Substitutions in a nanobody designed against an Erwinia tracheiphila phage protein

The target is a phage protein from Erwinia tracheiphila, with this sequence: MPAKLLMKEILQVTPDSKAELVIWEVDPAVKTSNHKYKYRLAYIVSNTCVVRYDNEAGKGDHKHIGDTEVKTIFTTVQQLLKDFWTDVKIFQR

The starting nanobody, numbered sequentially rather than by an antibody scheme: QVQLVESGGGSVQPGGSLRLSCVVSGYTISNMYVGWFRQVPGKGLEWVSGILLMVVETYYADSVKGRFTISQDNAKNTVYLQMNSLKPEDTAMYYCAAHLLVLPPYRYGQYWGKGTQVTVSS

Folding the sequences together gives this model.
Amino acid sequence: MPAKLLMKEILQVTPDSKAELVIWEVDPAVKTSNHKYKYRLAYIVSNTCVVRYDNEAGKGDHKHIGDTEVKTIFTTVQQLLKDFWTDVKIFQR
Amino acid sequence: QVQLVESGGGSVQPGGSLRLSCVVSGYTISNMYVGWFRQVPGKGLEWVSGILLMVVETYYADSVKGRFTISQDNAKNTVYLQMNSLKPEDTAMYYCAAHLLVLPPYRYGQYWGKGTQVTVSS
């Protein structure tokens, strides 16, 4: 099944920071995933990606905070977005 | 559909205060980024302030830090820009813009109000 694009947005948060948000609905699910979504959410400060959430093939749901990679648990797209923005908020402190 | 309506503009003396309102209709504001932008005729659009409503995180341009405060009232579906210590260089048309961070059936993307004029002069 071809992927269905649900979101592809670039949000300029400040002049020096942006979020790039891509979410697809896929059917069948990616083999490493137990849900129907494929996503890449990135927060970029001065051309450096400092927060990333993705479930690219072969890795399942995970995030990158700076140099640290951590497995995540997917529940809903809304919770995914909230978790992403929460890490963006924490990063800026 | 989703509509944004700014209000609260007007004319004030230097040092005065105004509170701009951005009322959102057609969607609940909790899943948005709302920004305030301003434009002087003949110049580009300048970002002033923004708020990530989902996590209540605020941002300010350096030129307005300490003078302007962005806030939200979810019960009224409204974002405010409190502008204190106004200067002549704050004179501009002020726009709110909402970036919806939601999935279909809602239209994703950016929505703009029509603007409200702020004039700071003696």

Nothing here is measured in a laboratory; all structures and binding effects are computed predictions.

Step 1. Q: In the binder, Glu57 in CDR2 lies against the target's helical Lys89, and Pro104 in CDR3 rests on the target's strand residue Leu6. Is the Glu57Asp and Pro104Ser variant a predicted improvement over the starting design? A: Yes, and both substitutions are carried forward. Asp57 stays against Lys89 and adds a hydrogen bond to the target's Gln92, while Ser104 forms a backbone-to-backbone hydrogen bond with Leu6. Unlike proline, serine has a backbone NH and more freedom to align with a strand, which may explain the new bond. Nearby, the binder's Val56 gains a backbone hydrogen bond to Lys89 and its Leu101 reaches the target's Leu11, though some other packing is lost. Either substitution could account for the gain.

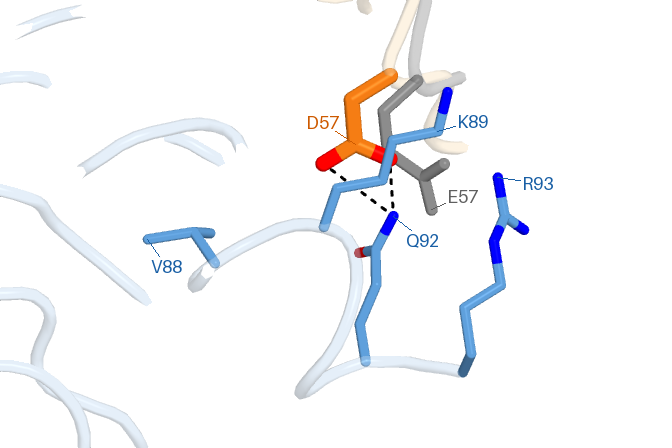
Glu57Asp with the target's Val88, Lys89, Gln92 and Arg93; in close-ups the old side chain is gray, the new one orange and the target's residues blue. The close-ups each come from a single predicted structure, whose polar contacts are dashed; some don't hold up in repeat predictions, and the text doesn't count them.

Step 2. Q: In CDR3, the binder's His99 hydrogen-bonds to the target's Glu9 and touches Leu11, while its Leu103 sits against the target's Met7 and Val77. With His99Met and Leu103Ala, which way does predicted binding move? A: Sharply downward, and the variant is set aside. No reliable binding pose emerges. Methionine cannot offer histidine's hydrogen bond to a carboxylate, and alanine covers less hydrophobic surface than leucine. This step alone cannot say which loss matters.

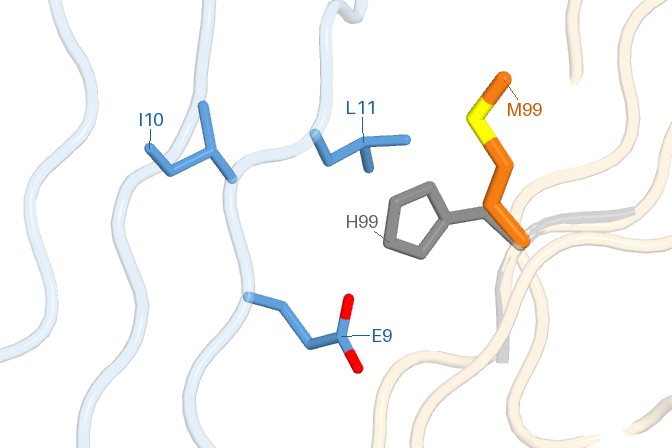
His99Met, laid onto the earlier design's pose, with the target's Glu9, Ile10 and Leu11.

Step 3. Q: The binder's Tyr33 in CDR1 covers the target's Leu11 and Val13 and hydrogen-bonds to the Val13 backbone. Its Leu52 in CDR2 leans on the target's Trp85. Do Tyr33His and Leu52Gly impair modelled binding? A: Yes, severely, so neither is kept. The complex can no longer be placed with confidence. Histidine is shorter and more polar than tyrosine, and glycine leaves no side chain to meet the tryptophan, so the pair probably weakens the grip on both strand and helix.

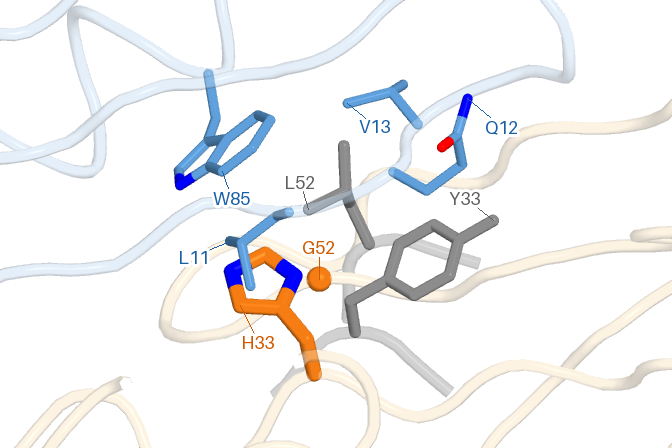
Tyr33His and Leu52Gly with the target's Leu11, Gln12, Val13 and Trp85.

Step 4. Q: The binder's Leu103 contacts the target's Met7 and Val77, whereas Tyr106, also in CDR3, has no steady partner on the target. How is predicted binding affected by Leu103Ala and Tyr106Arg? A: Positively, making this the best design so far. Ala103 only grazes the target's Leu6, Met7, Ile23, Val77 and Leu81, and Arg106 makes no lasting contact, but the binder's Leu101 now reaches Met7. A smaller residue at 103 may let the loop settle differently, although the contacts do not clearly explain the gain or assign it to either substitution. Since alanine is acceptable here, His99Met becomes the likelier cause of the loss in step 2.

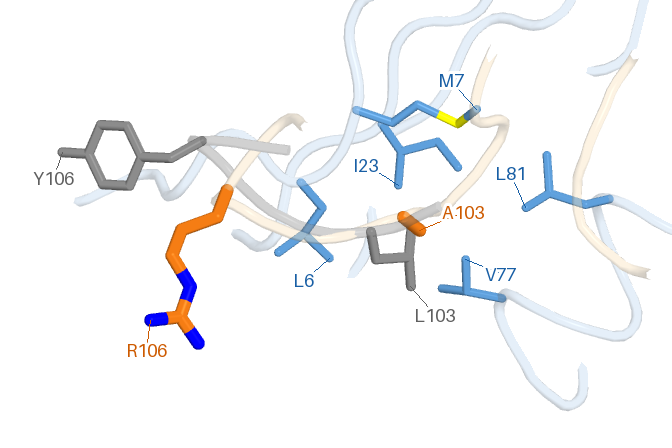
Leu103Ala and Tyr106Arg with the target's Leu6, Met7, Ile23, Val77 and Leu81.

Step 5. Q: In the best design so far, Asp57 lies against the target's Lys89, and Pro105 in CDR3 touches the target's Lys4. Would Asp57Trp and Pro105Phe likely compromise the binder's modelled hold? A: Yes, badly, and both are dropped. The prediction settles on no convincing arrangement. Tryptophan replaces a small acid beside a lysine with a bulky neutral ring, while phenylalanine removes proline's restraint on the loop next to Ser104. Crowding, lost charge complementarity or a looser loop could each contribute.

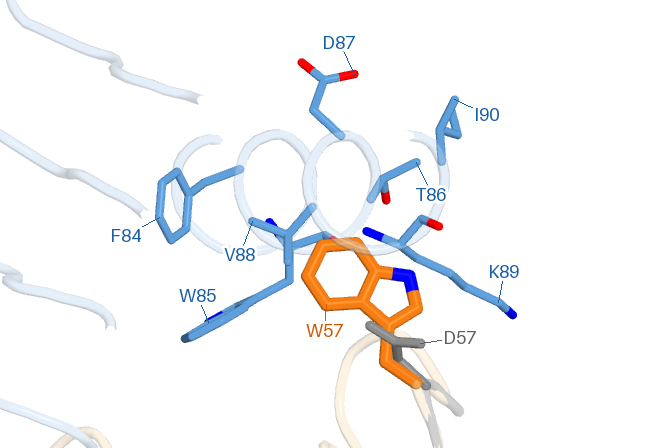
Asp57Trp, laid onto the earlier design's pose, with the target's helical stretch from Phe84 to Ile90.

Step 6. Q: The binder's Tyr33 holds the target's Leu11 and Val13, and its Val55 in CDR2 touches the target's Trp85 while making a backbone hydrogen bond to Lys89. Do Tyr33Ala and Val55Met damage predicted binding? A: They do, heavily, and the best design so far stands. No dependable pose is found. Alanine has neither the ring that covers the strand nor the hydroxyl suited to bonding with its backbone. The longer methionine may also fit poorly against the helix, but losing the tyrosine could be enough.

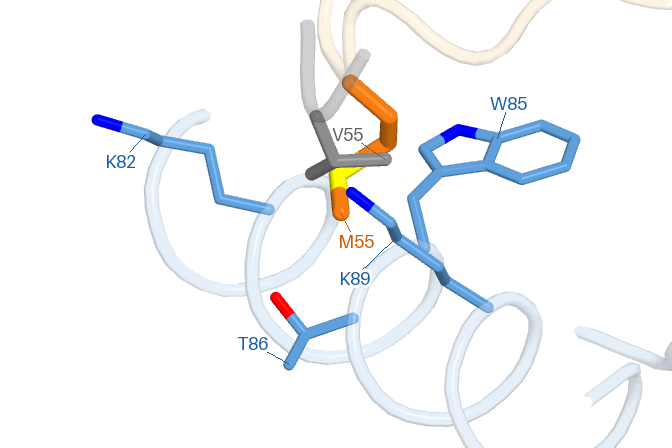
Val55Met with the target's Lys82, Trp85, Thr86 and Lys89.

Step 7. Q: The binder's Val55 and Val56 both make backbone hydrogen bonds to the target's Lys89, and Val55 also touches Trp85. Is the Val55Gln and Val56Gln variant expected to improve on the best design so far? A: No, it is a large step backward and is discarded. Gln55 still meets Trp85, but both bonds to Lys89 vanish and Gln56 has no steady contact. The binder's Met54 loses the target's Leu81, and its Tyr33 trades the backbone bond to Val13 for one to Gln12. Side chains can evidently influence backbone bonds, perhaps here by reshaping the CDR2 turn and disturbing the fit further away.

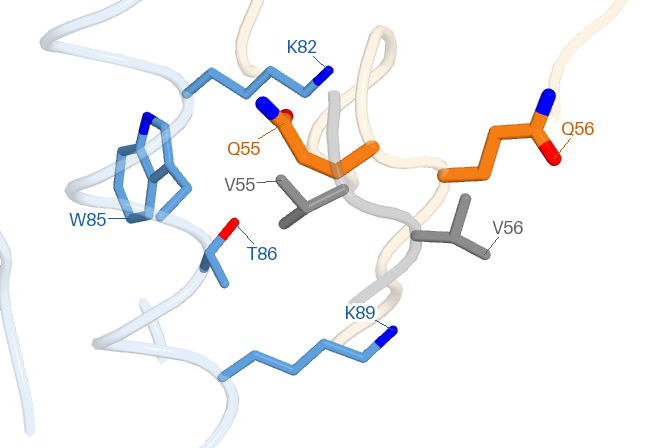
Val55Gln and Val56Gln with the target's Lys82, Trp85, Thr86 and Lys89.

Step 8. Q: The binder's Val55 meets the target's Trp85 and bonds to Lys89, which the binder's Asp57 also touches. In which direction do Val55Tyr and Asp57Tyr take predicted binding? A: Steeply downward, so neither is retained. The pose shifts, with Tyr55 against the target's Lys82 and Trp85 and Tyr57 against Lys89. The backbone bonds from binder positions 55 and 56 disappear, as do Met54's contacts with the target's Leu81 and Lys82. CDR3 picks up contacts with the target's Leu6 and Glu9, which do not compensate. The rings probably push CDR2 out of its close fit on the helix.

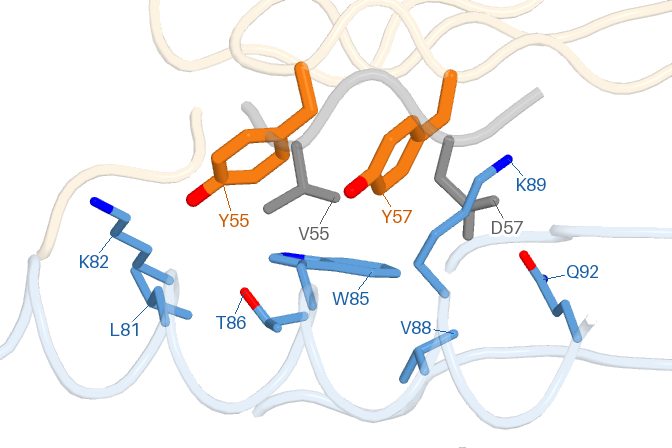
Val55Tyr and Asp57Tyr with the target's Leu81, Lys82, Trp85, Thr86, Val88, Lys89 and Gln92.

Step 9. Q: In CDR1, the binder's Asn31 just brushes the target's Gln78, while Tyr33 engages the target's Leu11 and Val13. Do Asn31Trp and Tyr33Asn impair binding in the model? A: Yes, greatly, and they are left behind. The binder's placement becomes uncertain. Asparagine can form hydrogen bonds but lacks tyrosine's reach and hydrophobic face, and tryptophan at 31 may add unwanted bulk. The pattern with histidine, alanine and asparagine suggests that Tyr33 is an anchor, though each replacement comes with a second substitution.

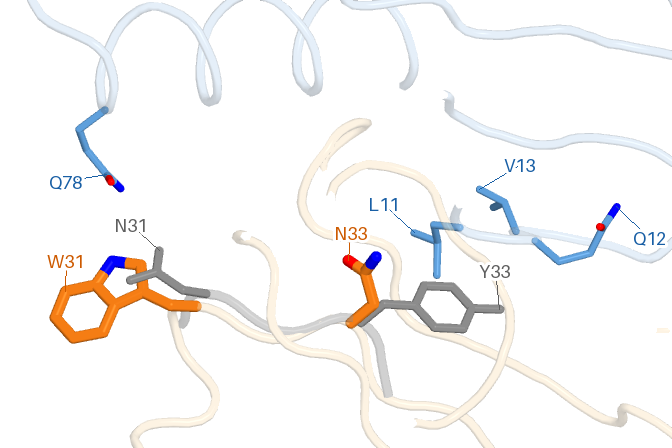
Asn31Trp and Tyr33Asn, laid onto the earlier design's pose, with the target's Leu11, Gln12, Val13 and Gln78.

Step 10. Q: The binder's Leu100 and Arg107, both in CDR3, each make only glancing contact with the target's Glu9. How do Leu100Pro and Arg107Ser affect computed binding? A: Very negatively, and the pair is not adopted. No trustworthy pose results, which such light contacts hardly explain. Proline restricts the backbone and serine removes a positive charge near the glutamate, so the combination might change how CDR3 presents itself to the strand.

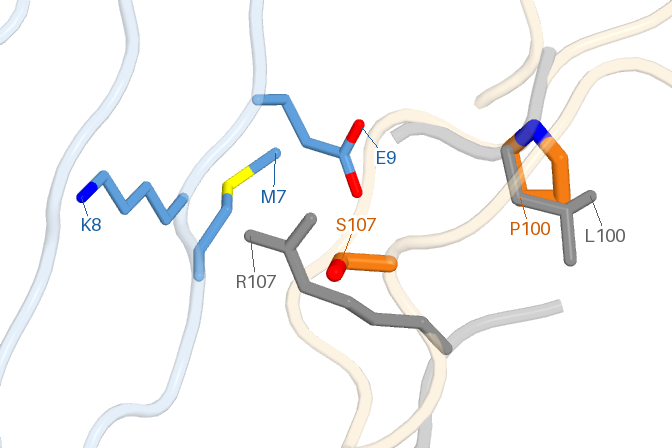
Arg107Ser and Leu100Pro, laid onto the earlier design's pose, with the target's Met7, Lys8 and Glu9.

Step 11. Q: The binder's Leu100 skims the target's Glu9, and its Ala103 sits lightly over the target's hydrophobic patch of Leu6, Met7, Ile23, Val77 and Leu81. Would Leu100Gly and Ala103Val likely loosen the predicted hold? A: Yes, considerably, so the best design so far is unchanged. Val103 packs against Leu6 and Val77, but Gly100 has no persistent contact and the binder's Leu101 loses Met7. Glycine may make the loop too flexible, or branched valine may seat it awkwardly. Closer packing at one position does not guarantee a better design.

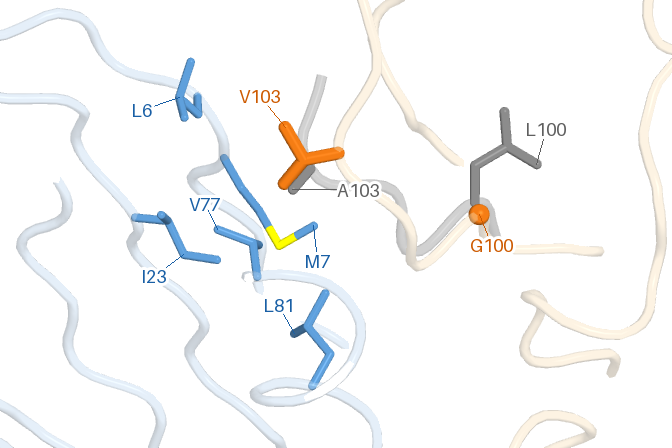
Ala103Val and Leu100Gly with the target's Leu6, Met7, Ile23, Val77 and Leu81.

Step 12. Q: The binder's Val55 touches the target's Trp85 and bonds to Lys89. Its Leu101 spans the target's strand and helix, contacting Met7, Leu11 and Trp85. Do Val55Leu and Leu101Ile damage modelled binding? A: They do, by a wide margin, and both are rejected. The model finds no secure pose, even though both positions stay hydrophobic. Leucine is longer than valine, and isoleucine branches closer to the backbone than leucine, so shape probably matters at one or both sites around Trp85.

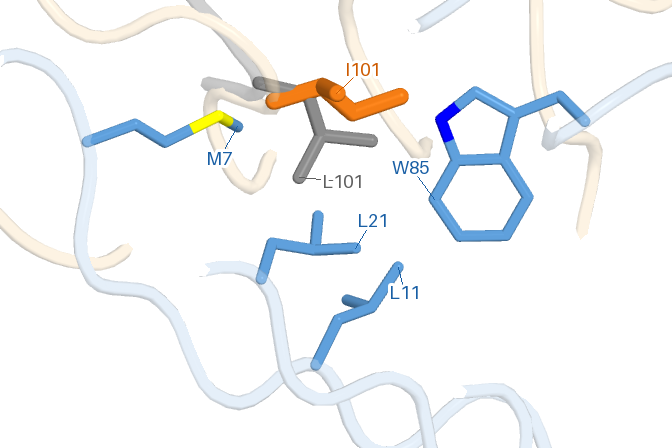
Leu101Ile, laid onto the earlier design's pose, with the target's Met7, Leu11, Leu21 and Trp85.

Step 13. Q: The binder's Met54 in CDR2 rests on the target's Leu81 and Lys82, and its Arg107 lightly touches the target's Glu9. Is the Met54Ile and Arg107Ser variant a predicted improvement over the best design so far? A: No, it is about on par, and it is not carried forward. Ile54 keeps Lys82 and exchanges Leu81 for Trp85, while Ser107 has no stable contact. Position 54 appears to accept another hydrophobic shape. Arg107 seems dispensable in this setting, so its loss alone is unlikely to explain step 10.

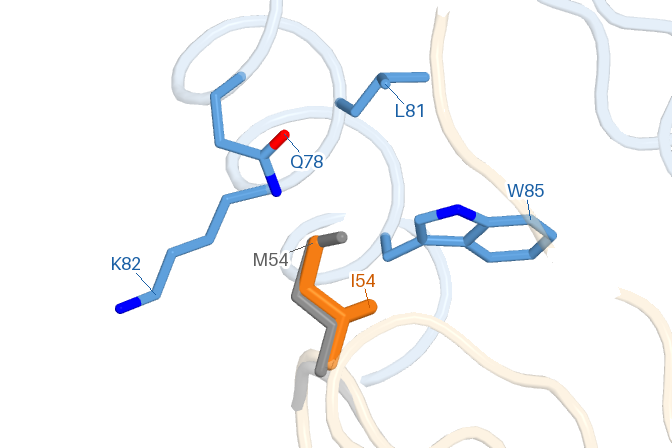
Met54Ile with the target's Gln78, Leu81, Lys82 and Trp85.

Step 14. Q: The binder's Met54 contacts the target's Leu81 and Lys82, and its Leu100 lies at the fringe of the target's Glu9. Which way does expected binding go with Met54Lys and Leu100Asp? A: Far downward, and neither substitution stays. The complex has no well-defined pose. Each new side chain would sit near a like charge, Lys54 by Lys82 and Asp100 by Glu9. Repulsion at either site is plausible, as is the cost of placing a charge on the hydrophobic Leu81.

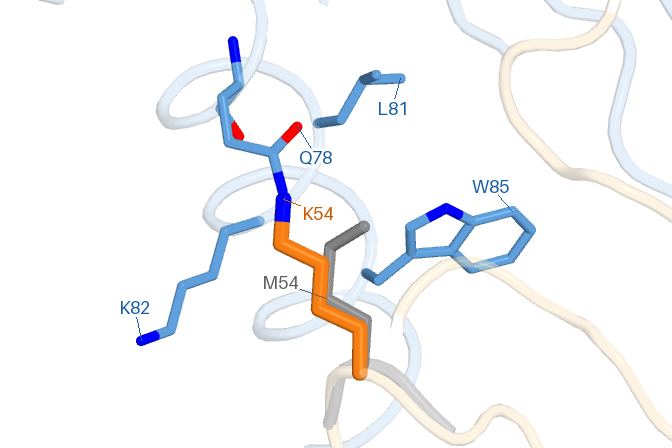
Met54Lys, laid onto the earlier design's pose, with the target's Gln78, Leu81, Lys82 and Trp85.

Step 15. Q: The binder's Val56 hydrogen-bonds through its backbone to the target's Lys89, and its Leu100 hardly touches the target's Glu9. Do Val56Asp and Leu100Pro impair predicted binding? A: No, they improve it, giving a new best design so far. Asp56 keeps the backbone bond and Pro100 still only grazes Glu9. The binder's Pro105 gains the target's Leu6, while its Leu101 gives up Met7. An acid near Lys89 may be electrostatically helpful, and proline may steady CDR3, but neither is tested alone. Leu100Pro also appears in step 10, so its effect seems to depend on the accompanying residues.

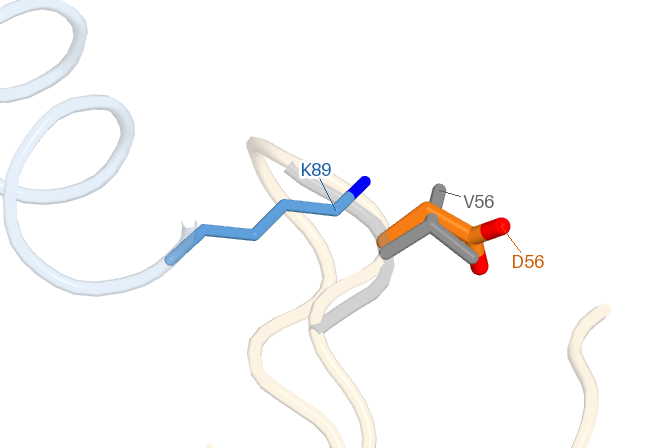
Val56Asp with the target's Lys89.

Step 16. Q: The binder's Asp57 lies against the target's Lys89, and its Val102 in CDR3 brushes the target's Leu6 and Met7. How is modelled binding affected by Asp57Thr and Val102Gln? A: Hardly at all, and the best design so far remains. Thr57 touches Lys89 and the target's Gln92, while Gln102 stays as peripheral as valine. Position 57 apparently does not require a negative charge, at least with Asp56 beside it, and position 102 seems to tolerate a polar side chain.

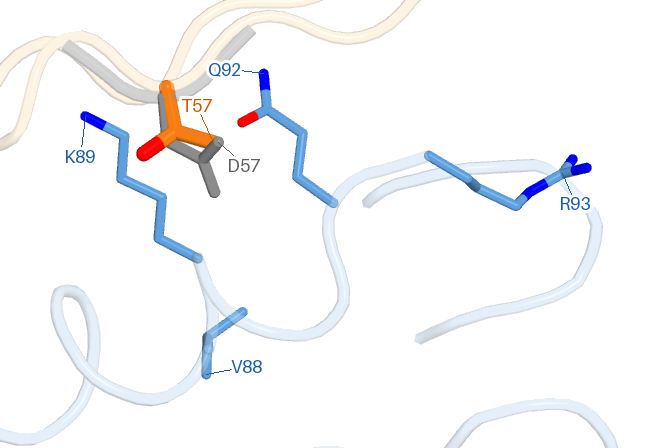
Asp57Thr with the target's Val88, Lys89, Gln92 and Arg93.

The overall best design comes from step 15 and carries Val56Asp, Glu57Asp, Leu100Pro, Leu103Ala, Pro104Ser and Tyr106Arg. It is predicted to bind far better than the starting nanobody, with a confidently modelled interface.

Its sequence is: QVQLVESGGGSVQPGGSLRLSCVVSGYTISNMYVGWFRQVPGKGLEWVSGILLMVDDTYYADSVKGRFTISQDNAKNTVYLQMNSLKPEDTAMYYCAAHPLVASPRRYGQYWGKGTQVTVSS

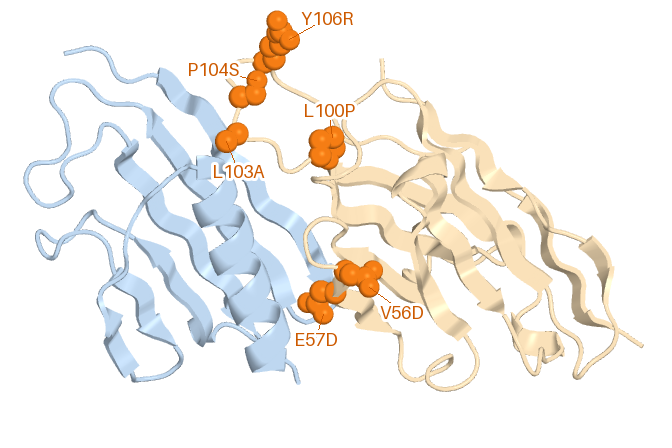
The whole final complex, with the target pale blue, the binder pale orange and the side chains that differ from the start as orange spheres.

The predictions favor a binder that grips the target's strand and helix together, though the paired substitutions make each position's role an inference. Along the strand, they favor the binder's Tyr33, with its ring over Leu11 and Val13 and a bond to the backbone, and His99 as a hydrogen-bond partner for Glu9. In the final model, the binder's Arg107 also forms a salt bridge with Glu9, its Ser104 pairs backbones with Leu6, and its Pro105 covers Lys4 and Leu6. The binder's Trp47 and Tyr59, never varied, supply aromatic packing around the target's Thr14.

On the helix, the predictions favor well-fitted aliphatic side chains around the target's Trp85, namely the binder's Leu52, Val55 and Leu101, with methionine or isoleucine at 54. They also favor a CDR2 turn that keeps its backbone bonds to Lys89, with aspartate at 56 and a small polar residue at 57. They weigh against replacing Tyr33 or His99, enlarging Val55, putting aromatic rings at 57, loosening CDR3 with glycine at 100, and placing like charges beside the target's Lys82 or Glu9.